The target is a lipoprotein, with this sequence: MKKFAVVLSVPLLLSACAYFQKNPDAGEPVTDTTTQRSVNDVVACLTQVATSHNAAFKSTAIPQGQMLDFGDSNIIKVRSDNGATTYRFYAGKRHVNNLWIETAGKTCAP

Our starting binder is a nanobody, numbered sequentially along its chain: QVQLQESGGGLVQAGGSLRLSCAASGNEDGFNMMGWYRQAPGKEREFVAAINKEGNAYYADSVKGRFTISRDNAKNTVYLQMNSLKPEDTAVYYCASLTRMYWGQGTQVTVSS

Predicted structure:
């Protein structure tokens, strides 16, 4: 059997397609982690962090969780998955006042 | 463009209940994520509860099981039912649109021991 390096070029293309189909989320997340906190506790934490930065957002139901839209295409998706919670951050435009979003998962989804 | 008017505050004995209301008017796209915050004297404003347009509710740990946030979308009104009140719940309570970061004027809640 050939080593991973030769197969990487072909599986990488297949993995990208399979990743997109298994995960209906648009684009590639900058942060993609799991936590033992519940969806509700993660969202409550994100709400408090956003308020401390005077940041507006919308929360919309998605399958098994919530999508938080912070504007400028900065999206956090929080979903219940198999007894844990997935935390995915999709980065948009960066401004000095929204850089905190990139690290919010370290606080809210440890 | 968004107007938030709180009501229902007052003086209540420990163990009692109050129901706060927040009537929202203006641009409807500002009413997705609504919440209640409170500020006690000498403290920073703290999160109490939030609710999205679909009715999903989120709470601070200090109020879970005692407070219930709800909304009536037809009336653009958000409620905070506060049960089993404690003296440490004494604060000015603010309604907020978290979608626009607008704040109401606040309503005083005083819980006597």
């Amino acid at each position: 059997m050939k080593k991973f390096a030769v197969v990487l070029s072909v599986p990488l293309l297949l993995s990208a397609c399979a990743y997109f189909q298994k995960n209906p989320d648009a684009g590639e997340p900058v942060t993609d982690t799991t936590t033992q906190r519940s969806v509700n506790d993660v969202v409550a934490c994100l709400t408090q962090v956003a308020t401390s930065h005077n940041a507006a957002f919308k929360s919309t139901a998605i399958p098994q969780g919530q999508m938080l839209d912070f504007g400028d295409s900065n999206i956090i998706k929080v979903r219940s998955d198999n007894g844990a919670t997935t935390y995915r951050f999709y980065a948009g435009k960066r401004h000095v006042n929204n850089l905190w979003i990139e690290t919010a998962g370290k606080t809210c989804a440890p | 463009q968004v107007q938030l008017q709180e009501s229902g505050g007052g003086l209540v004995q420990a163990g009692g209940s109050l129901r706060l209301s927040c009537a929202a008017s203006g641009n409807e796209d500002g009413f997705n994520m609504m919440g209640w915050y409170r500020q006690a004297p000498g403290k920073e404003r703290e999160f109490v509860a939030a609710i999205n347009k679909e009715g999903n509710a989120y709470y601070a740990d200090s109020v879970k099981g005692r407070f219930t946030i709800s909304r009536d979308n037809a009336k653009n009104t958000v409620y905070l039912q506060m049960n089993s009140l404690k003296p440490e719940d004494t604060a000015v309570y603010y309604c907020a649109s978290l979608t626009r970061m607008y704040w109401g004027q606040g309503t005083q809640v005083t819980v006597s021991s």

Every structure here is computed, and every effect on binding is judged from those predictions rather than measured.

## Design 1: D29Y and N56T

The variant with D29Y and N56T is predicted to engage the target far less strongly than our starting template. In the binder's CDR1, Asp29 only grazes target Lys58, as does tyrosine, though without a complementary charge. In CDR2, Asn56 brushes target Ala61 and Gln66, while threonine reaches only Gln66. Such faint contacts don't explain so large a drop.

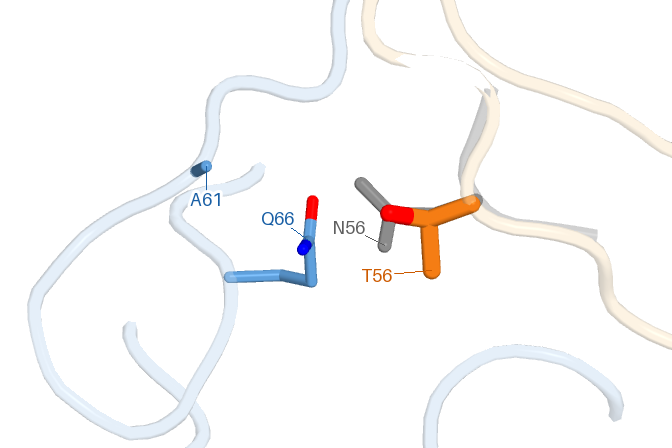
N56T beside target Ala61 and Gln66, with the old side chain in gray, the new one in orange and target residues in blue. Only one of the repeated predictions is pictured each time, with dashes for its possible hydrogen bonds; the description keeps to bonds found in a majority of the models.

## Design 2: N32S and M101S

The short version for N32S with M101S: likely much worse binding. In the template, binder Asn32 rests against target Lys58 and hydrogen-bonds to the backbone of target Ser59. Over in CDR3, Met101 covers the target loop of Asn54, Ala55 and Ala56. With serines at both positions, the complex can't be modelled reliably. Perhaps serine is too short for one job or both.

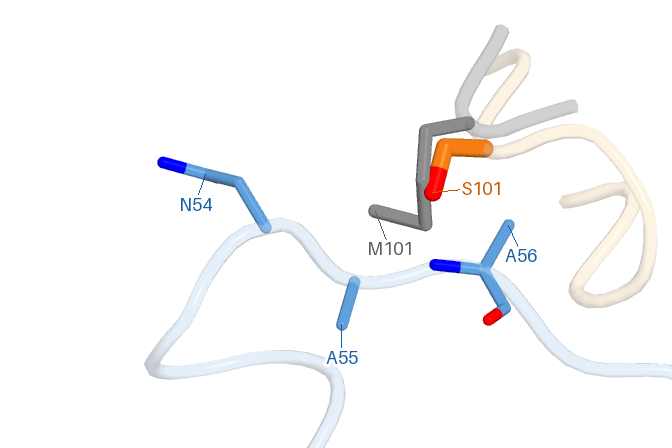
M101S next to target Asn54, Ala55 and Ala56.

## Design 3: N56S and M101K

Together, N56S and M101K probably impair binding. Binder Ser56 keeps only a glancing contact with target Gln66. Lys101 covers the same target loop as methionine and even adds a hydrogen bond to the backbone of Asn54. Why no benefit? One possibility is that this alanine-rich patch prefers a nonpolar partner, though the serine may share the blame.

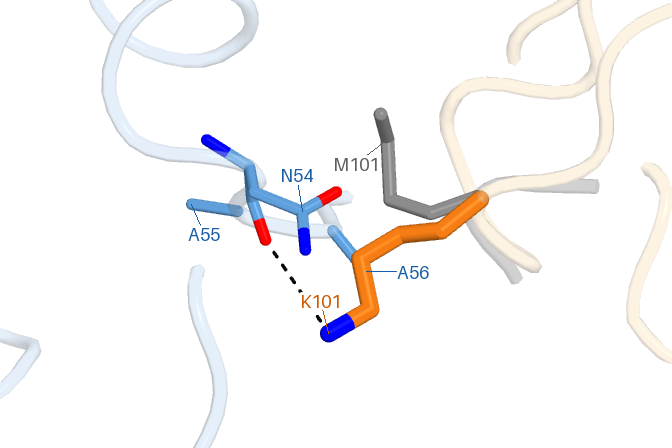
M101K with target Asn54, Ala55 and Ala56.

## Design 4: N32Q and T99S

N32Q with T99S is a predicted gain for binding. Binder Gln32, one carbon longer than asparagine, keeps the contact with target Lys58 and the bond to the backbone of target Ser59. In CDR3, Ser99 stays against that lysine but gives up threonine's bond to the backbone of target Phe57.

Now look at the neighbors. Binder Asp29 forms a salt bridge with target Lys58, and binder Asn52 gains a hydrogen bond to the backbone of target Ser59. The pair may let the loops settle better along this strand. We carry both mutations forward as the new template.

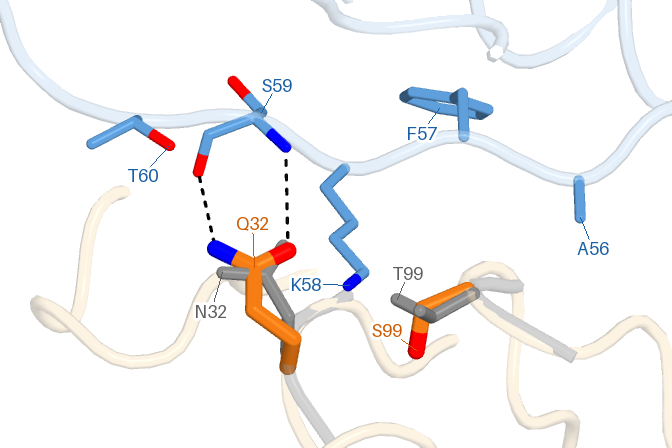
N32Q and T99S along the target stretch from Ala56 to Thr60.

## Design 5: A57S and S99V

The binder with A57S and S99V is a far weaker predicted hit than the template. Its CDR2 position 57 just skims target Asn40, whether alanine or serine. Val99 still meets target Lys58, but binder Asn52 loses its bond to the backbone of target Ser59. That bond was also absent with Thr99, so a branched side chain here may shift how the binder sits.

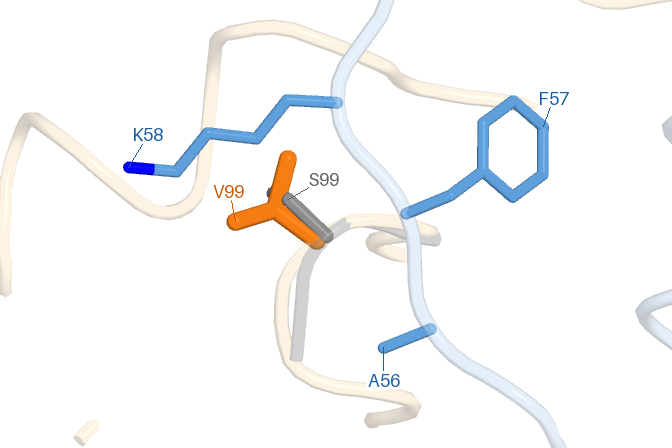
S99V near target Ala56, Phe57 and Lys58.

## Design 6: K53W and Y58F

With K53W and Y58F, the binder is expected to engage the target more strongly than the template does. Its CDR2 position 53 makes no lasting contact as lysine or tryptophan. Binder Tyr58 lay against the target helix at Asn40, Val43 and Ala44 and hydrogen-bonded to target Gln66. Phenylalanine drops the hydroxyl and that bond, resting on Val43 and Gln66 instead.

Meanwhile, the binder's framework Phe47 picks up target Ala44, and binder Glu54 leaves target Ala61. A plain ring may suit this partly nonpolar surface, but we can't exclude an indirect effect of the tryptophan. Both mutations join the template.

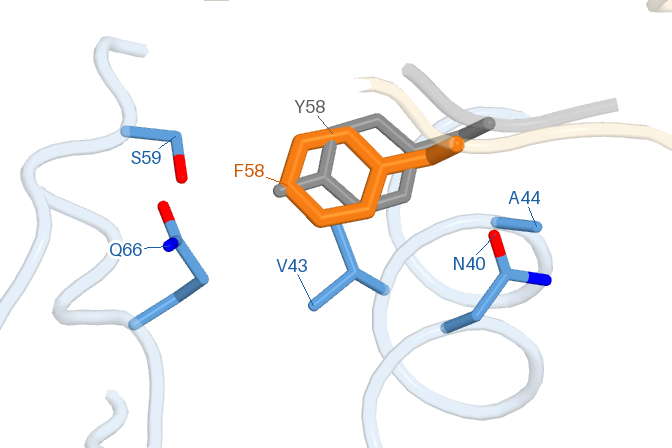
Y58F among target Asn40, Val43, Ala44, Ser59 and Gln66.

## Design 7: Q32D and F58Y

For Q32D with F58Y, the short version is likely much worse binding. Binder Asp32 still touches target Lys58, but forms no salt bridge and loses the bond to the backbone of target Ser59. Binder Tyr58 regains its hydrogen bond to target Gln66 and its broader helix contact, while binder Glu54 comes off target Thr60. So restoring that tyrosine bond isn't enough to make this pair work.

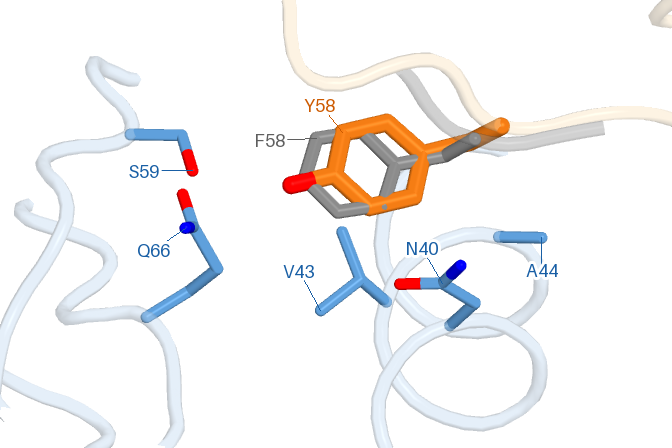
F58Y with target Asn40, Val43, Ala44, Ser59 and Gln66.

## Design 8: N52S and F58H

N52S and F58H together probably impair binding severely. The template's Asn52 links the backbone of target Ser59 to target Gln66 through hydrogen bonds, and its Phe58 covers target Val43 and Gln66. The variant has no dependable placement on the target. Plausibly, serine can't span that gap, or histidine is too polar to replace the phenyl ring.

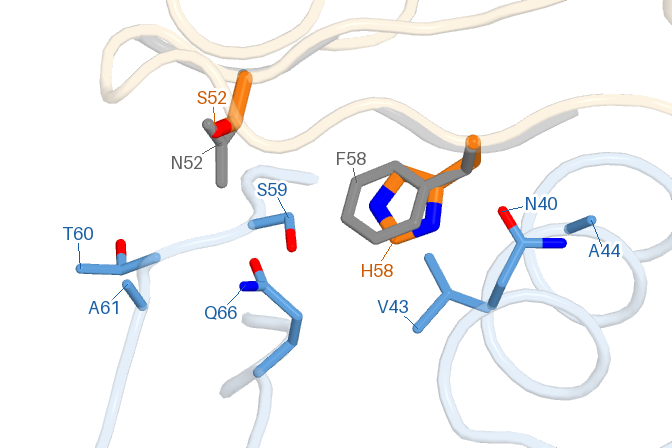
F58H and N52S, laid onto the template's pose, near target Val43, Ser59 and Gln66.

## Design 9: F58P and Y59I

F58P with Y59I is a large predicted loss for binding. Binder Pro58 touches target Val43 and Ala44 but no longer Gln66, and binder Asn56 loses the hydrogen bond it makes to Gln66 in this template. The backbone of binder Tyr59 was bonded to target Asn40, whereas isoleucine merely skims target Ala44. Proline removes the aromatic face and restricts the backbone, which may disturb this side of CDR2.

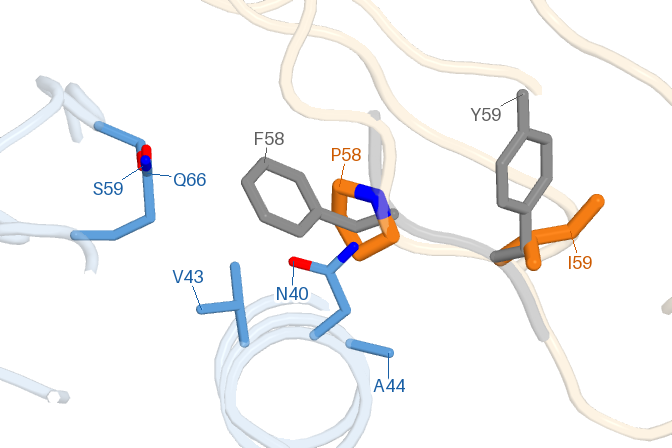
F58P and Y59I beside target Asn40, Val43, Ala44 and Gln66.

## Design 10: Q32Y and Y59F

A binder with Q32Y and Y59F is modelled as a hit comparable to the template. Its Tyr32 leans on target Lys58 without bonding to the backbone of target Ser59. Its Phe59 loses the backbone bond to target Asn40 and just brushes Ala44. Apparently neither bond is indispensable, and a ring against lysine's long chain may compensate. The template stays.

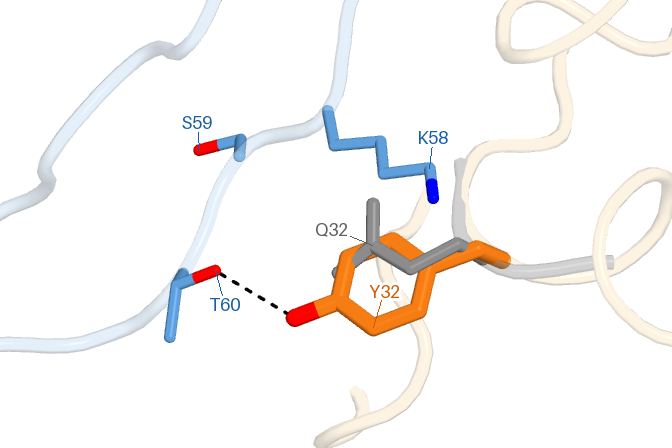
Q32Y near target Lys58, Ser59 and Thr60.

## Design 11: D29Q and L98I

The variant with D29Q and L98I is predicted to engage the target about as strongly as the template. Binder Asp29 only grazes target Lys58 in this template, and glutamine makes no stable contact. In CDR3, Leu98 pairs backbone to backbone with target Phe57. Isoleucine keeps that hydrogen bond and also nestles against Phe57, so a similarly sized aliphatic residue seems tolerated. We keep the template.

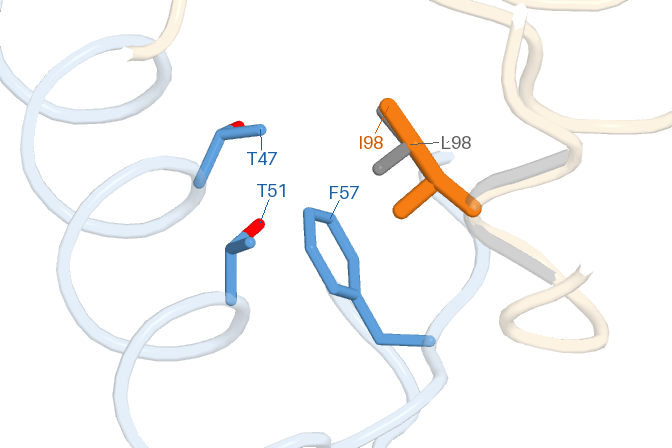
L98I with target Thr47, Thr51 and Phe57.

## Design 12: F58L and S99T

In short, F58L with S99T likely means far worse binding. The template holds target Val43 and Gln66 with Phe58, and target Lys58 with Ser99, but this variant gives no trustworthy complex. Threonine was compatible with a modelled complex in the starting binder, so suspicion leans toward leucine, which is nonpolar but lacks a flat ring.

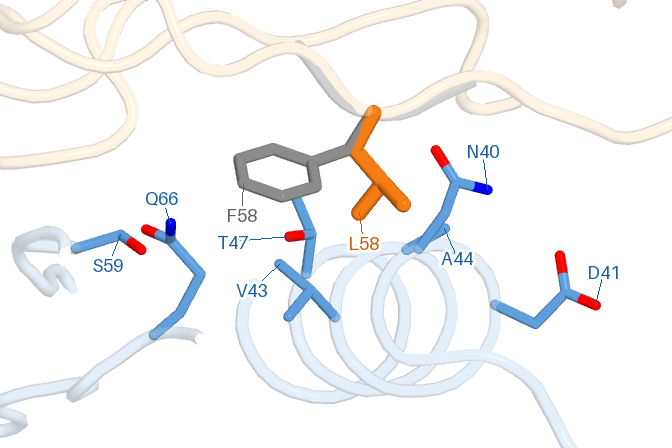
F58L, laid onto the template's pose, near target Asn40, Val43, Ala44 and Gln66.

## Design 13: Q32S and M101H

Q32S plus M101H probably weakens binding. Binder Ser32 hardly reaches target Lys58 and loses the bond to the backbone of target Ser59. The template's Met101 spans target Thr51, Asn54, Ala55 and Ala56. Histidine adds a hydrogen bond to Asn54 but lets go of Thr51 and Ala55. Both replacements cover less of the target, which may outweigh the new bond.

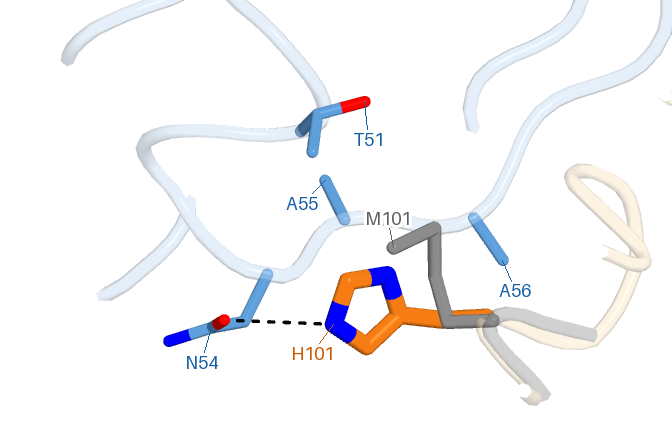
M101H beside target Thr51, Asn54, Ala55 and Ala56.

## Design 14: F58T and L98G

F58T with L98G is, by prediction, a heavy loss for binding. The modelling leaves the binder's position uncertain, so we can only reason from the template. Threonine replaces the ring that covered target Val43 and Gln66, and glycine may loosen the CDR3 backbone that paired with target Phe57. Either could be responsible.

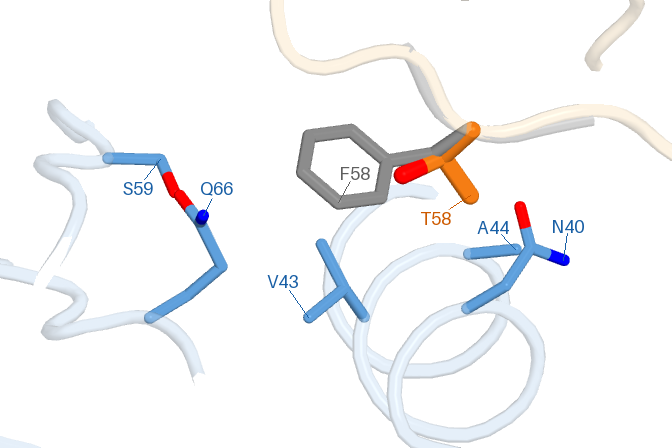
F58T, laid onto the template's pose, near target Asn40, Val43, Ala44 and Gln66.

## Design 15: D29R and L98F

The binder with D29R and L98F is computed to be a much weaker hit than the template. Its Arg29 grazes target Lys58, now with a like charge. Its Phe98 keeps the backbone bond to target Phe57 and reaches target Thr47, and framework Arg45 gains a hydrogen bond to target Asn54.

But along the strand, binder Gln32 loses its bond to target Ser59, binder Asn52 stops resting against that serine, and binder Glu54 leaves target Thr60. The bulkier ring may be tilting the binder, with charge repulsion possibly contributing.

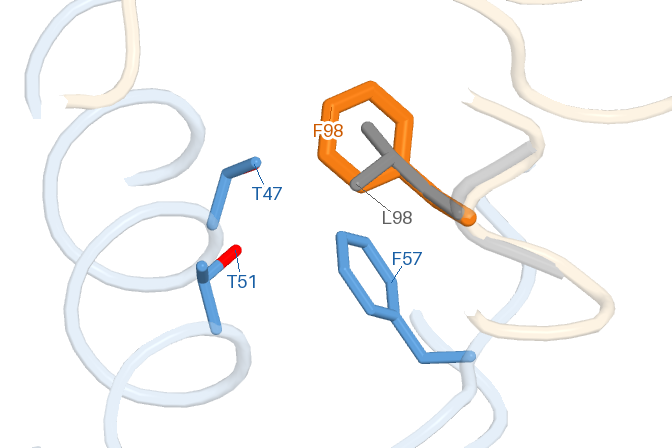
L98F among target Thr47, Thr51 and Phe57.

## Design 16: N56D and Y59N

With N56D and Y59N, the binder is expected to engage the target about as strongly as the template. Binder Asp56, shaped much like asparagine, preserves the contact and hydrogen bond with target Gln66. Binder Asn59 keeps the bond to target Asn40, which needs only its backbone, and the backbone of binder Ala57 now bonds there too. Little else changes, and the template stays.

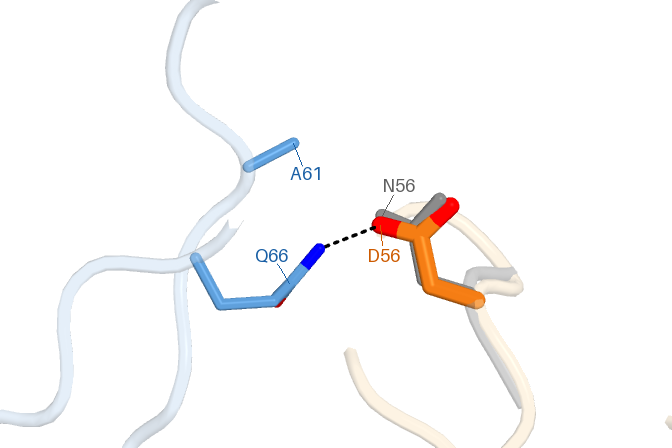
N56D next to target Ala61 and Gln66.

## Design 17: F31L and R100I

The short version for F31L with R100I: likely better binding. In the binder's CDR1, position 31 has no persistent target contact as phenylalanine or leucine. In CDR3, position 100 only brushes target Ala56 as arginine or isoleucine. The contacts don't explain this gain, although loop shape or the removal of a positive charge could matter. Both mutations go into the template.

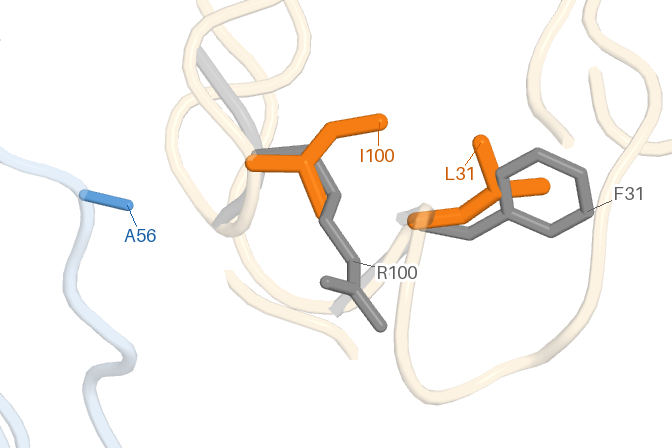
R100I and F31L, shown with target Ala56.

## Design 18: S99D and I100P

S99D and I100P together probably impair binding sharply. Binder Asp99 touches target Phe57 as well as Lys58, yet makes no salt bridge, and the bridge this template makes between binder Asp29 and that lysine disappears. Binder Pro100 loses the light contact with target Ala56, and neighboring Met101 comes off target Thr51. Proline may be reshaping CDR3, or the new charge may fit poorly.

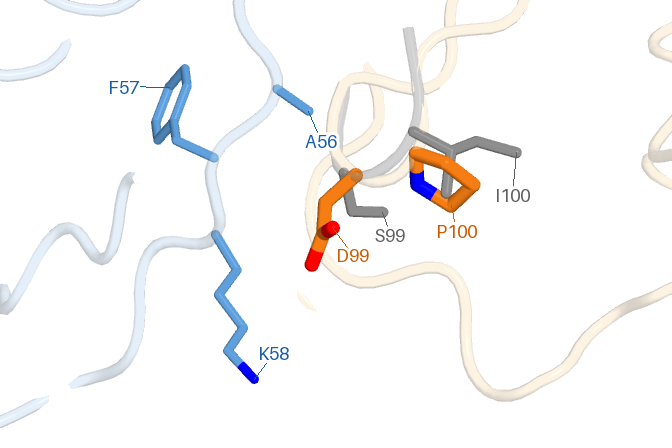
S99D and I100P near target Ala56, Phe57 and Lys58.

## Design 19: E54P and L98W

E54P with L98W is a major predicted loss for binding. Binder Glu54 rested on target Thr60 and hydrogen-bonded to the backbone of Ala61, and proline does neither. Binder Trp98 keeps the backbone pairing with target Phe57, presses against that residue and Thr47, and bonds to Thr51. The binder's Arg45 also gains a bond to the backbone of Thr51.

However, the binder's framework Tyr37 loses its whole hold on target Thr51, and binder Asp29 loses its salt bridge. As with phenylalanine, a large ring at position 98 seems to buy new contacts by displacing existing ones.

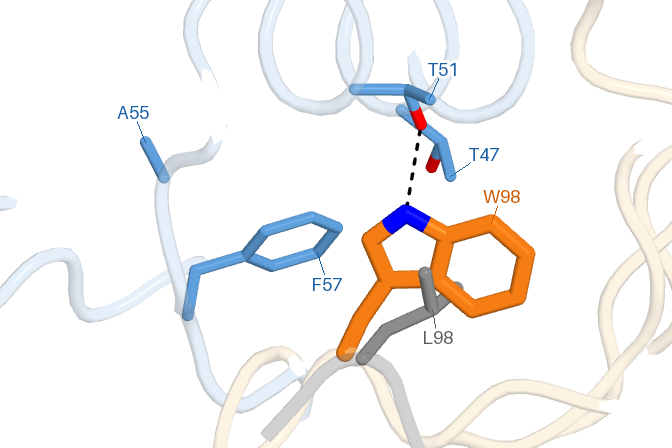
L98W among target Thr47, Thr51, Ala55 and Phe57.

## What this target wants

Our best design combines F31L, N32Q, K53W, Y58F, T99S and R100I, and is predicted to bind far better than the start, with a confidently modelled interface.

Here is its sequence: QVQLQESGGGLVQAGGSLRLSCAASGNEDGLQMMGWYRQAPGKEREFVAAINWEGNAFYADSVKGRFTISRDNAKNTVYLQMNSLKPEDTAVYYCASLSIMYWGQGTQVTVSS

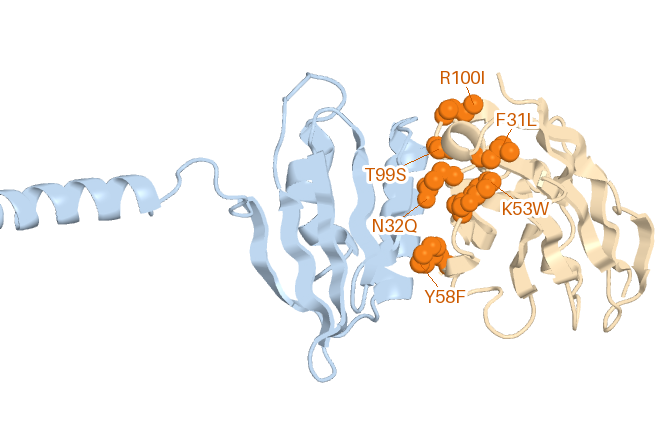
The final complex, with the target in pale blue, the binder in pale orange and the side chains that differ from the start as orange spheres.

Since the mutations came in pairs, individual preferences are inferences. Against the target's helix, the predictions favor aromatic residues: binder Phe58 over Asn40, Val43, Ala44 and nearby Gln66, binder Phe47 over Ala44, Thr47 and Gln48, and binder Tyr37 and Trp103 at Thr51. Binder Lys64 adds a salt bridge to target Asp41.

Along the target stretch from Phe57 to Ala61, they favor hydrogen bonds to the backbone, supplied by binder Gln32, Asn52, Glu54 and the backbone of Leu98, with binder Met33 resting alongside. Binder position 98 suits leucine or isoleucine, and position 99 a small, unbranched serine. Target Lys58 pairs with binder Asp29, though that bridge comes and goes. Target Gln66 takes hydrogen bonds from binder Asn52 and from asparagine or aspartate at 56. The target loop from Asn54 to Ala56 appears to prefer the flexible, nonpolar Met101. Binder Leu31, Trp53 and Ile100 came with predicted gains but make little or no contact.

On the binder, the predictions argue against replacing Phe58, putting serine or aspartate at 32, a large ring at 98 or a polar residue at 101, and introducing proline into these loops. Above all, they favor keeping the helix and strand contacts together, because a new contact at one site often came with losses at another.